# Tuning a helical minibinder against a response regulator

The target is a response regulator from the Terrabacteria group of bacteria, and the sequence used here may be just one domain of it. The binding site is a mostly helical patch of its surface, which a 77-residue minibinder covers with two helices.

Target sequence: MKSYKILVADDETSIRTMLEMILSADGHEVISVSDGRETLEYLKNNTPDAILLDVRMPDISGLEICSRVKRVSRLKNVPVILLTAMDDQQTQREAKLARADGIIYKPLSGKNLRTRVRSIIEGTAQGFEPEP

Starting binder: NPISEEEKEEIVDELEKEMFILIKKIVKLQKEIKEREEGKDKKKKKGGFTKEMEIRLKRNARMLKRVHRLYVRIADQ

Predicted complex (target, then binder):
Amino acid sequence: MKSYKILVADDETSIRTMLEMILSADGHEVISVSDGRETLEYLKNNTPDAILLDVRMPDISGLEICSRVKRVSRLKNVPVILLTAMDDQQTQREAKLARADGIIYKPLSGKNLRTRVRSIIEGTAQGFEPEP
Amino acid sequence: NPISEEEKEEIVDELEKEMFILIKKIVKLQKEIKEREEGKDKKKKKGGFTKEMEIRLKRNARMLKRVHRLYVRIADQ
Repeated sequence: MKSYKILVADDETSIRTMLEMILSADGHEVISVSDGRETLEYLKNNTPDAILLDVRMPDISGLEICSRVKRVSRLKNVPVILLTAMDDQQTQREAKLARADGIIYKPLSGKNLRTRVRSIIEGTAQGFEPEP
Repeated sequence: NPISEEEKEEIVDELEKEMFILIKKIVKLQKEIKEREEGKDKKKKKGGFTKEMEIRLKRNARMLKRVHRLYVRIADQ
């Protein structure tokens, strides 16, 4: 299976560590950062194959970062997958307005995480659930 | 006897739950050790209590490595 370079941004150390262990078990190269500033700093000089981005970070929200990423030519086609504990229609609509490529809900399931991340990167599945 | 895809998925799910439990324990212990090293009275020795926490940290870290190795083996199969 193909390996990707994935940037992971989450302010909770246990979540970052779990994401690293799950995604690296699927063969990916994982770069992890702990807040929005570190996320933007990495993206200044690097183009990952995908970004997993916590919606709620203490300095800059994942929604704001996603919007910025999508406005930069080099980065606008990089899939951005948002991580959130808030499984509701408002959150899904906000993610779509920010041009996110999908949502993964916490708590994380490793199979769901690996499968959805790969499918979204490869363009073989929807990143959002259909609206009722 | 080969394991079915459904049985494999159940095993993988159980390993992921165990990994997360161990990760949370490790992170909590690391935070507690750091906080005690940065406590108000850094001139006092933190010998026995911090030493016990370090032993628990190493034990949990070894267990996480074993669980993760099995996880990688099964998840890729």

The site has a hydrophobic middle, made of target residues I15, M18, M21, I22 and A25. The small polar residues T13, S14, T17 and S24 border it, and a neighboring stretch supplies S109, G110 and the positively charged K111 and R114.

All structures and binding outcomes here come from computation, and none is a measurement. Each variant makes one mutation in the current lead, the best design up to that point.

## 1. E9→D

Binder E9, on the first helix, lies against target K111 and forms a salt bridge with it. With E9→D on the binder, predicted binding goes up relative to the starting design.

D9 keeps both interactions, so the contacts alone don't explain the gain. Aspartate is one carbon shorter and may hold the same charge in place with less flexibility. This variant becomes the current lead.

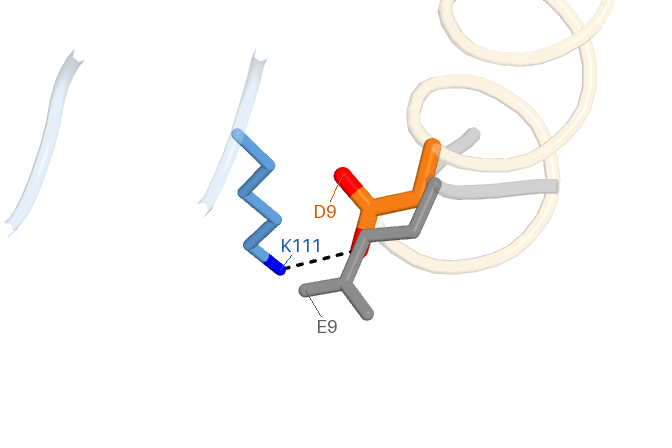
Close-up of E9→D beside target K111, with the old side chain in gray, the new one in orange and the target in blue. Only one of the repeated predictions is pictured each time, with dashes for its possible hydrogen bonds; the text goes by what most predictions agree on, which may be fewer bonds.

## 2. F20→V

Binder F20, also on the first helix, spreads its ring across target S14, I15 and M18. Benchmarked against the current lead, the F20→V variant ranks far lower for predicted binding.

V20 reaches only M18. Valine is short and branches right next to the backbone, so it probably fills too little of this space and suits the helix less well. F20 stays.

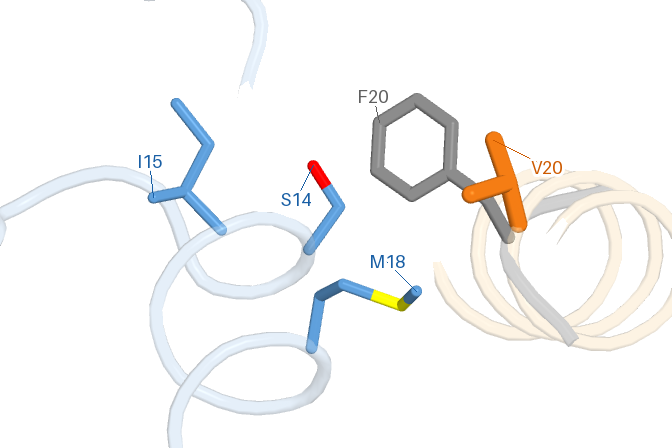
Close-up of F20→V with target S14, I15 and M18.

## 3. K24→F

Binder K24 sits at the rim of the interface, just brushing target S14. For binding to the target, K24→F is predicted to be detrimental.

F24 finds no consistent partner. Farther away, binder D9 loses its hold on target K111, and binder E16 loses a hydrogen bond to the backbone of target G110. The rigid ring may nudge the whole helix, though nothing local shows how. The lead keeps K24.

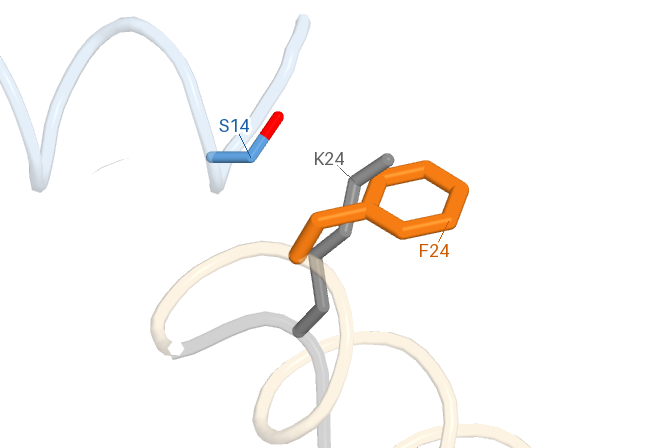
Close-up of K24→F near target S14.

## 4. L64→V

On the binder's second helix, L64 rests against target M21. With L64→V, modelled binding falls below that of the current lead.

V64 still touches M21, so no lost partner accounts for the drop. The shorter side chain likely covers the methionine less snugly, and L64 is retained.

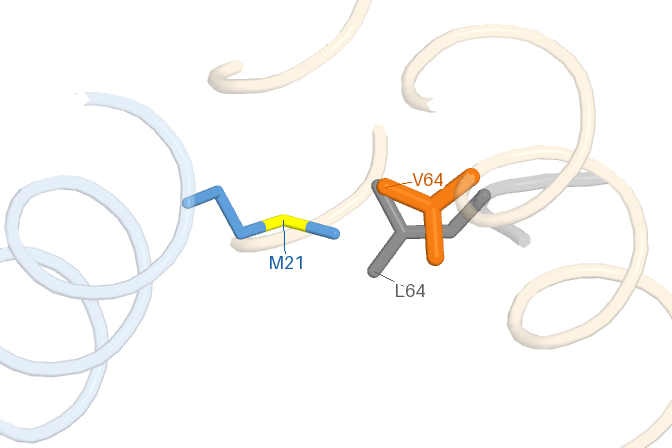
Close-up of L64→V with target M21.

## 5. E16→L

Binder E16 lies against target M18 and G110, hydrogen-bonds to the G110 backbone and forms a salt bridge with R114. Set against the current lead, the E16→L variant ranks lower for predicted binding.

L16 touches M18, I22 and G110, and binder D13 takes over the backbone hydrogen bond. But leucine cannot pair with R114, and both the D9 salt bridge to target K111 and the binder's Y71 hydrogen bond to R114 disappear. Extra hydrophobic contact apparently doesn't repay the loss of this polar network, so E16 stays.

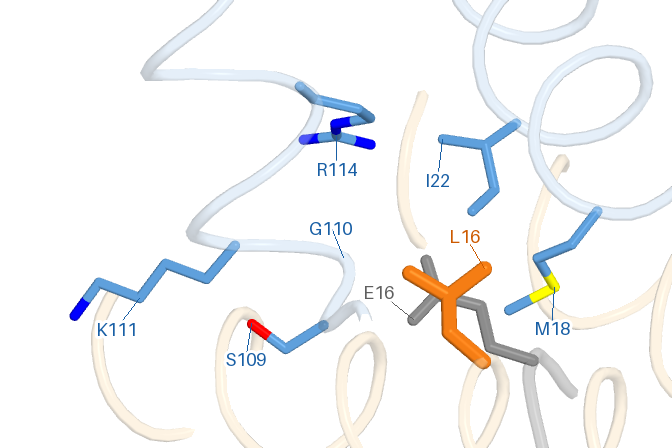
Close-up of E16→L with target M18, I22, S109, G110, K111 and R114.

## 6. A75→L

Binder A75, near the end of the second helix, makes no lasting contact with the target. The A75→L mutation is predicted to be strongly beneficial for binding.

L75 reaches target A25 and R114. Arginine has a hydrocarbon stem beneath its charged tip, so leucine can plausibly bury surface against both residues while remaining comfortable in a helix. The current lead now carries D9 and L75.

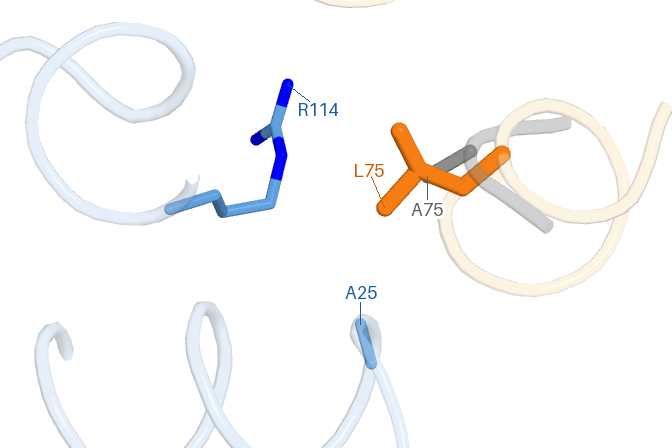
Close-up of A75→L with target A25 and R114.

## 7. I26→V

Binder I26 is on the first helix and doesn't engage the target. With I26→V, computed binding is essentially flat against the current lead.

V26 doesn't engage it either, and trimming one carbon away from the interface seems to matter little. The mutation is not carried forward.

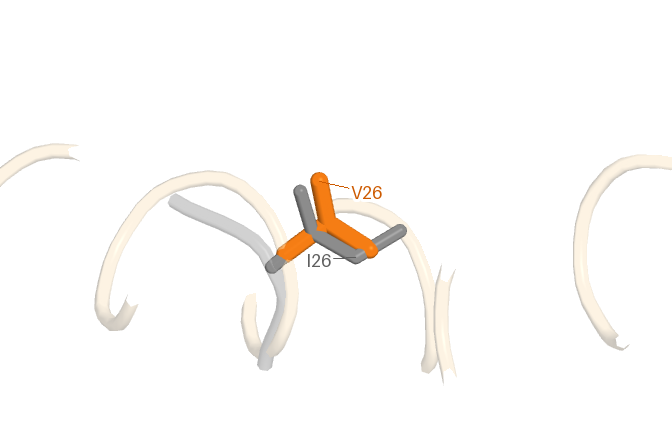
Close-up of I26→V, with no target residue near enough to be drawn.

## 8. H68→V

Binder H68, on the second helix, leans on target M21 and hydrogen-bonds to its backbone. Compared with the current lead, the H68→V variant ranks much lower for predicted binding.

V68 only grazes M21, and its side chain cannot form hydrogen bonds. Histidine probably contributes both shape and a polar anchor, though this swap can't separate the two. H68 stays.

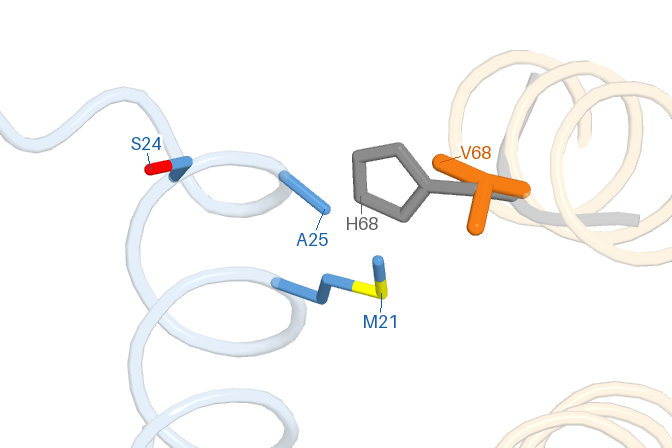
Close-up of H68→V with target M21, S24 and A25.

## 9. E38→A

Binder E38 lies far along the first helix, clear of the target. For binding, E38→A is predicted to be neutral.

A38 is also out of reach. Binder E16 picks up a contact with target G110, to no evident effect. The charge at position 38 seems unimportant to the interface, and the lead is unchanged.

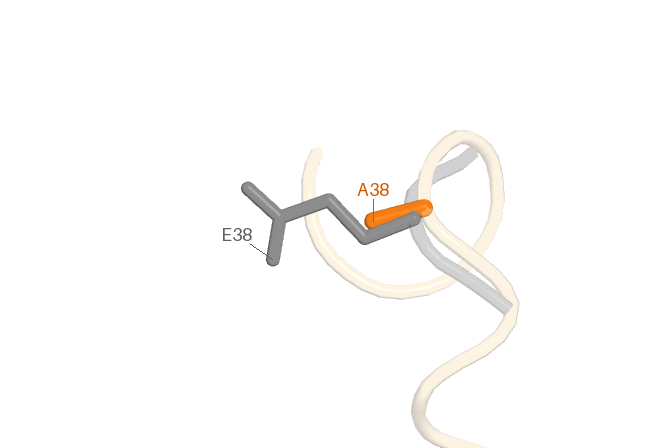
Close-up of E38→A, where no target residue is close enough to appear.

## 10. M19→Y

Binder M19, on the first helix, nestles against target M18. With M19→Y, predicted binding is down from the current lead.

Y19 touches both M18 and M21, and binder Y71 also gains M21. However, binder I23 loses both methionines and binder L64 loses M21. The ring seems to displace neighbors that already fit well, so M19 is kept.

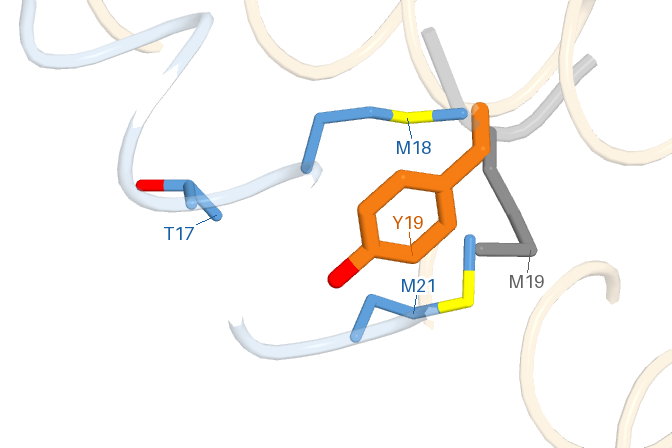
Close-up of M19→Y with target T17, M18 and M21.

## 11. I23→Q

Binder I23 sits centrally on the first helix, touching target S14, T17, M18 and M21. Benchmarked against the current lead, I23→Q ranks far lower for modelled binding.

Q23 keeps S14 and T17 and even hydrogen-bonds to T17, but it loses both methionines. Binder E16 also comes off target M18, and binder F20 off S14. One hydrogen bond is likely poor compensation for that much packing. I23 stays.

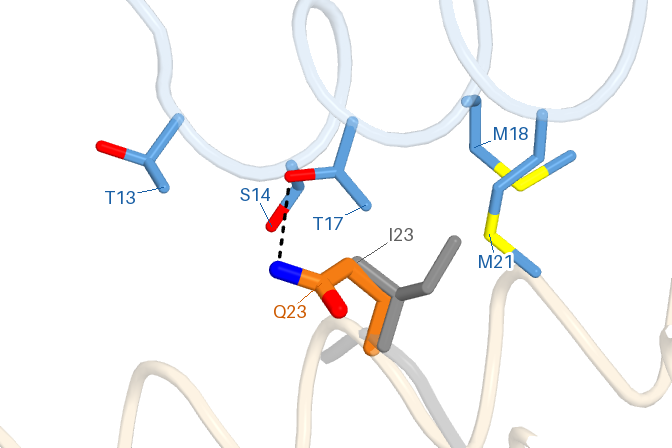
Close-up of I23→Q with target T13, S14, T17, M18 and M21.

## 12. K24→E

Here the charge is reversed on binder K24, which only skims target S14. For binding to the target, K24→E is expected to be neutral.

E24 skims S14 in the same way. With no charged partner in contact, the sign of the charge appears to make little difference. The lead retains K24.

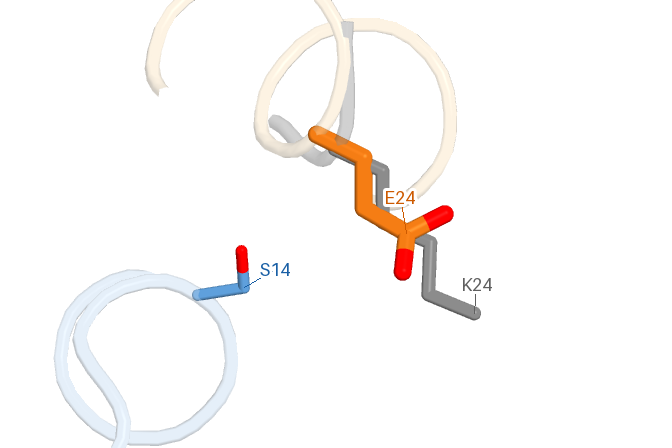
Close-up of K24→E near target S14.

## 13. K24→L

The same binder lysine, with its faint contact to target S14, now becomes hydrophobic. With K24→L, predicted binding is level with the current lead.

L24 remains marginal, although binder V27 gains a contact with S14. Since glutamate and leucine are both tolerated, phenylalanine's penalty probably reflects its ring more than lost charge or added hydrophobicity. K24 stays.

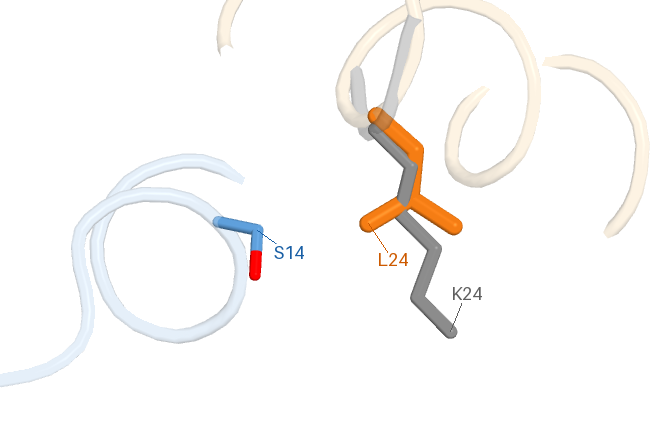
Close-up of K24→L near target S14.

## 14. M19→V

This mutation shortens binder M19, which lies against target M18. Next to the current lead, the M19→V variant ranks far lower for predicted binding.

V19 makes only glancing contact with M18 and M21. Binder V27 gains target S14, but binder H68 loses its hydrogen bond to the M21 backbone. Valine seems too short where tyrosine seemed too bulky, suggesting that the space suits a long, flexible chain. M19 remains.

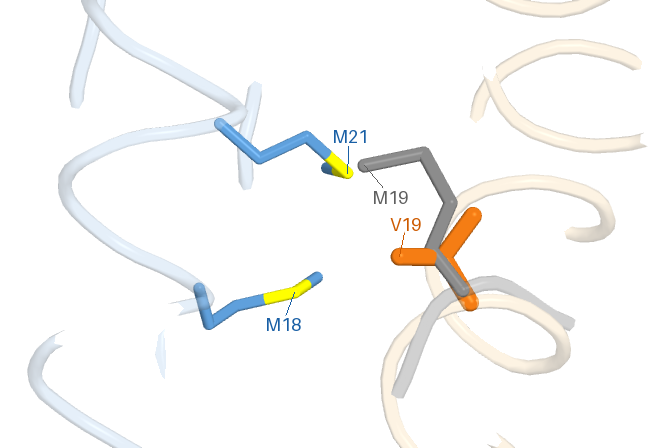
Close-up of M19→V with target M18 and M21.

## 15. I23→L

Binder I23, which spans target S14, T17, M18 and M21, is swapped for its isomer. I23→L is predicted to be detrimental to binding.

L23 holds T17 and both methionines but gives up S14, which binder V27 now touches. The H68 hydrogen bond to target M21 is lost too. Leucine costs less than glutamine, suggesting that both hydrophobicity and exact shape matter here. I23 is kept.

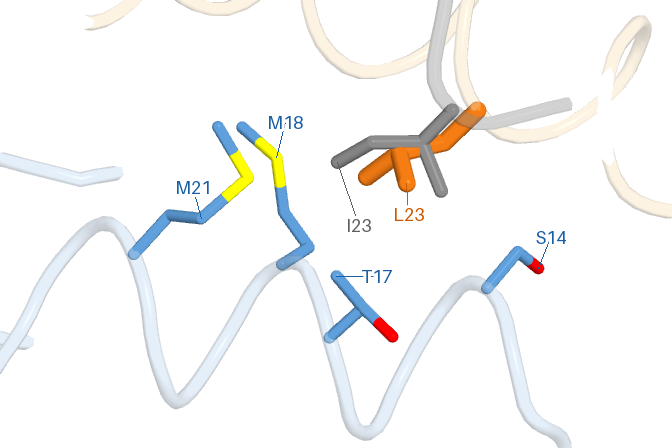
Close-up of I23→L with target S14, T17, M18 and M21.

## 16. F20→Y

This adds a hydroxyl to binder F20, whose ring covers target S14, I15 and M18. With F20→Y, computed binding is about the same as in the current lead.

Y20 keeps S14 and M18 but not I15. The ring presumably still fills most of the space, and the I15 contact looks dispensable. The lead keeps F20.

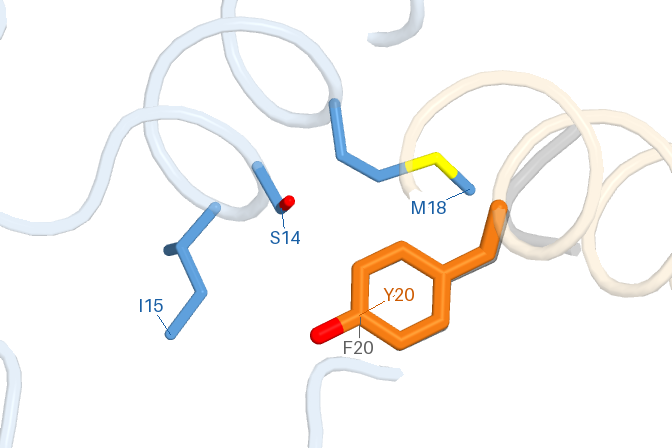
Close-up of F20→Y with target S14, I15 and M18.

## 17. V12→Q

Binder V12, on the first helix, only just reaches target R114. Benchmarked against the current lead, the V12→Q variant ranks about equally for predicted binding.

Q12 forms a hydrogen bond to R114. That arginine already has binder E16 and Y71 as polar partners, and another bond at the edge may be worth little more than the water it replaces. V12 stays.

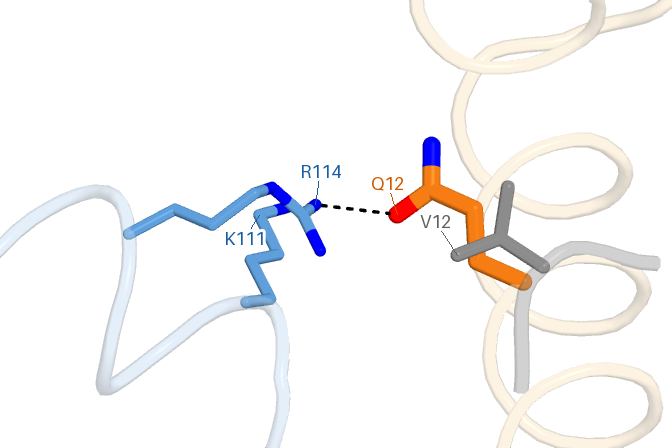
Close-up of V12→Q with target K111 and R114.

## 18. E16→T

In the current lead, binder E16 touches target M18, hydrogen-bonds to the G110 backbone and pairs with R114. For binding, E16→T is predicted to be strongly detrimental.

T16 touches M18 and G110 but makes neither polar interaction. Binder D13 gains a hydrogen bond to target S109, while on the second helix H68 and Y71 lose their hydrogen bonds and V72 loses target A25. As with leucine, removing the carboxylate seems to unsettle the wider interface, and threonine's shorter reach may add to the cost. E16 is retained.

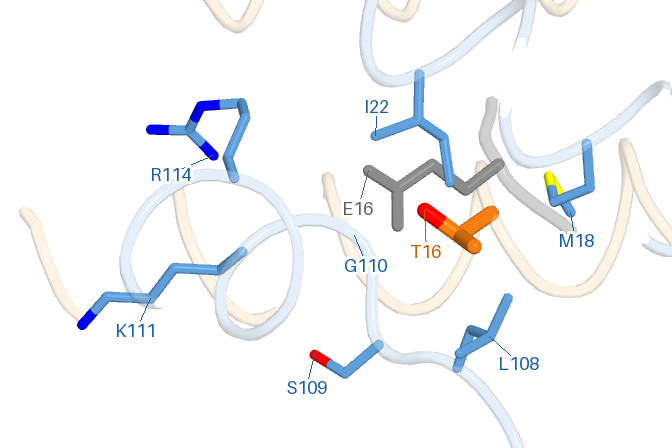
Close-up of E16→T with target M18, I22, L108, S109, G110, K111 and R114.

## 19. F20→L

This mutation removes the aromatic ring that binder F20 lays over target S14, I15 and M18. With F20→L, predicted binding is roughly flat against the current lead.

L20 touches only M18, just as valine does, so losing S14 and I15 cannot by itself explain valine's large penalty. Leucine's greater bulk or better fit to a helix is the likelier difference. F20 stays.

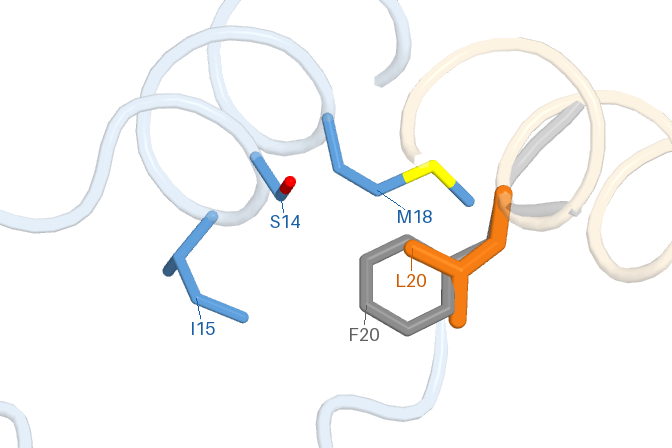
Close-up of F20→L with target S14, I15 and M18.

## The resulting design and what the target wants

The best design overall combines E9→D and A75→L. Its predicted binding is far better than the starting design's, and its interface is modelled with confidence.

Final binder: NPISEEEKDEIVDELEKEMFILIKKIVKLQKEIKEREEGKDKKKKKGGFTKEMEIRLKRNARMLKRVHRLYVRILDQ

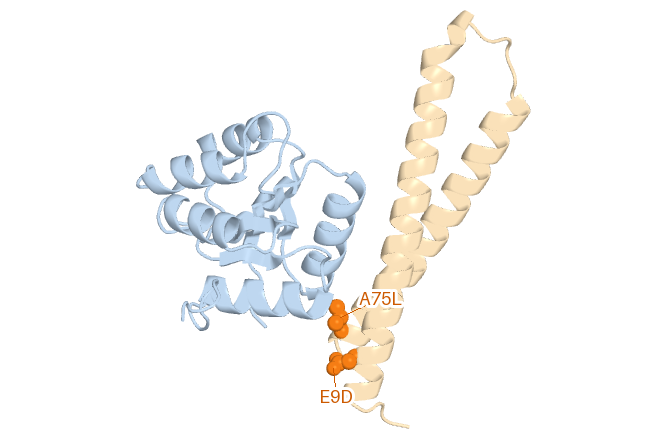
The whole final complex, with the target in pale blue, the binder in pale orange and the side chains that differ from the start as orange spheres.

The predictions favor a closely fitted hydrophobic cover over target M18 and M21. On the binder, that means flexible methionine at 19, isoleucine at 23, leucine at 64 and a sizable side chain at 20, where phenylalanine, tyrosine and leucine do about equally well. Leucine at 75 extends the cover to target A25 and R114 and gives the largest predicted gain.

Around that core, the predictions favor a few well-placed polar groups: aspartate at 9 for target K111, glutamate at 16 for R114 and the G110 backbone, and histidine at 68 for the M21 backbone. Binder V27, Y71 and V72 also contact the target but remain untested, while positions 12, 26 and 38 tolerate the substitutions tried.

The predictions argue against valine at 19, 20, 64 or 68, tyrosine at 19, phenylalanine at the otherwise tolerant 24, and giving up the charge at 16 or the isoleucine at 23. A new contact or hydrogen bond is no guarantee of improvement, especially when the neighboring residues lose their own.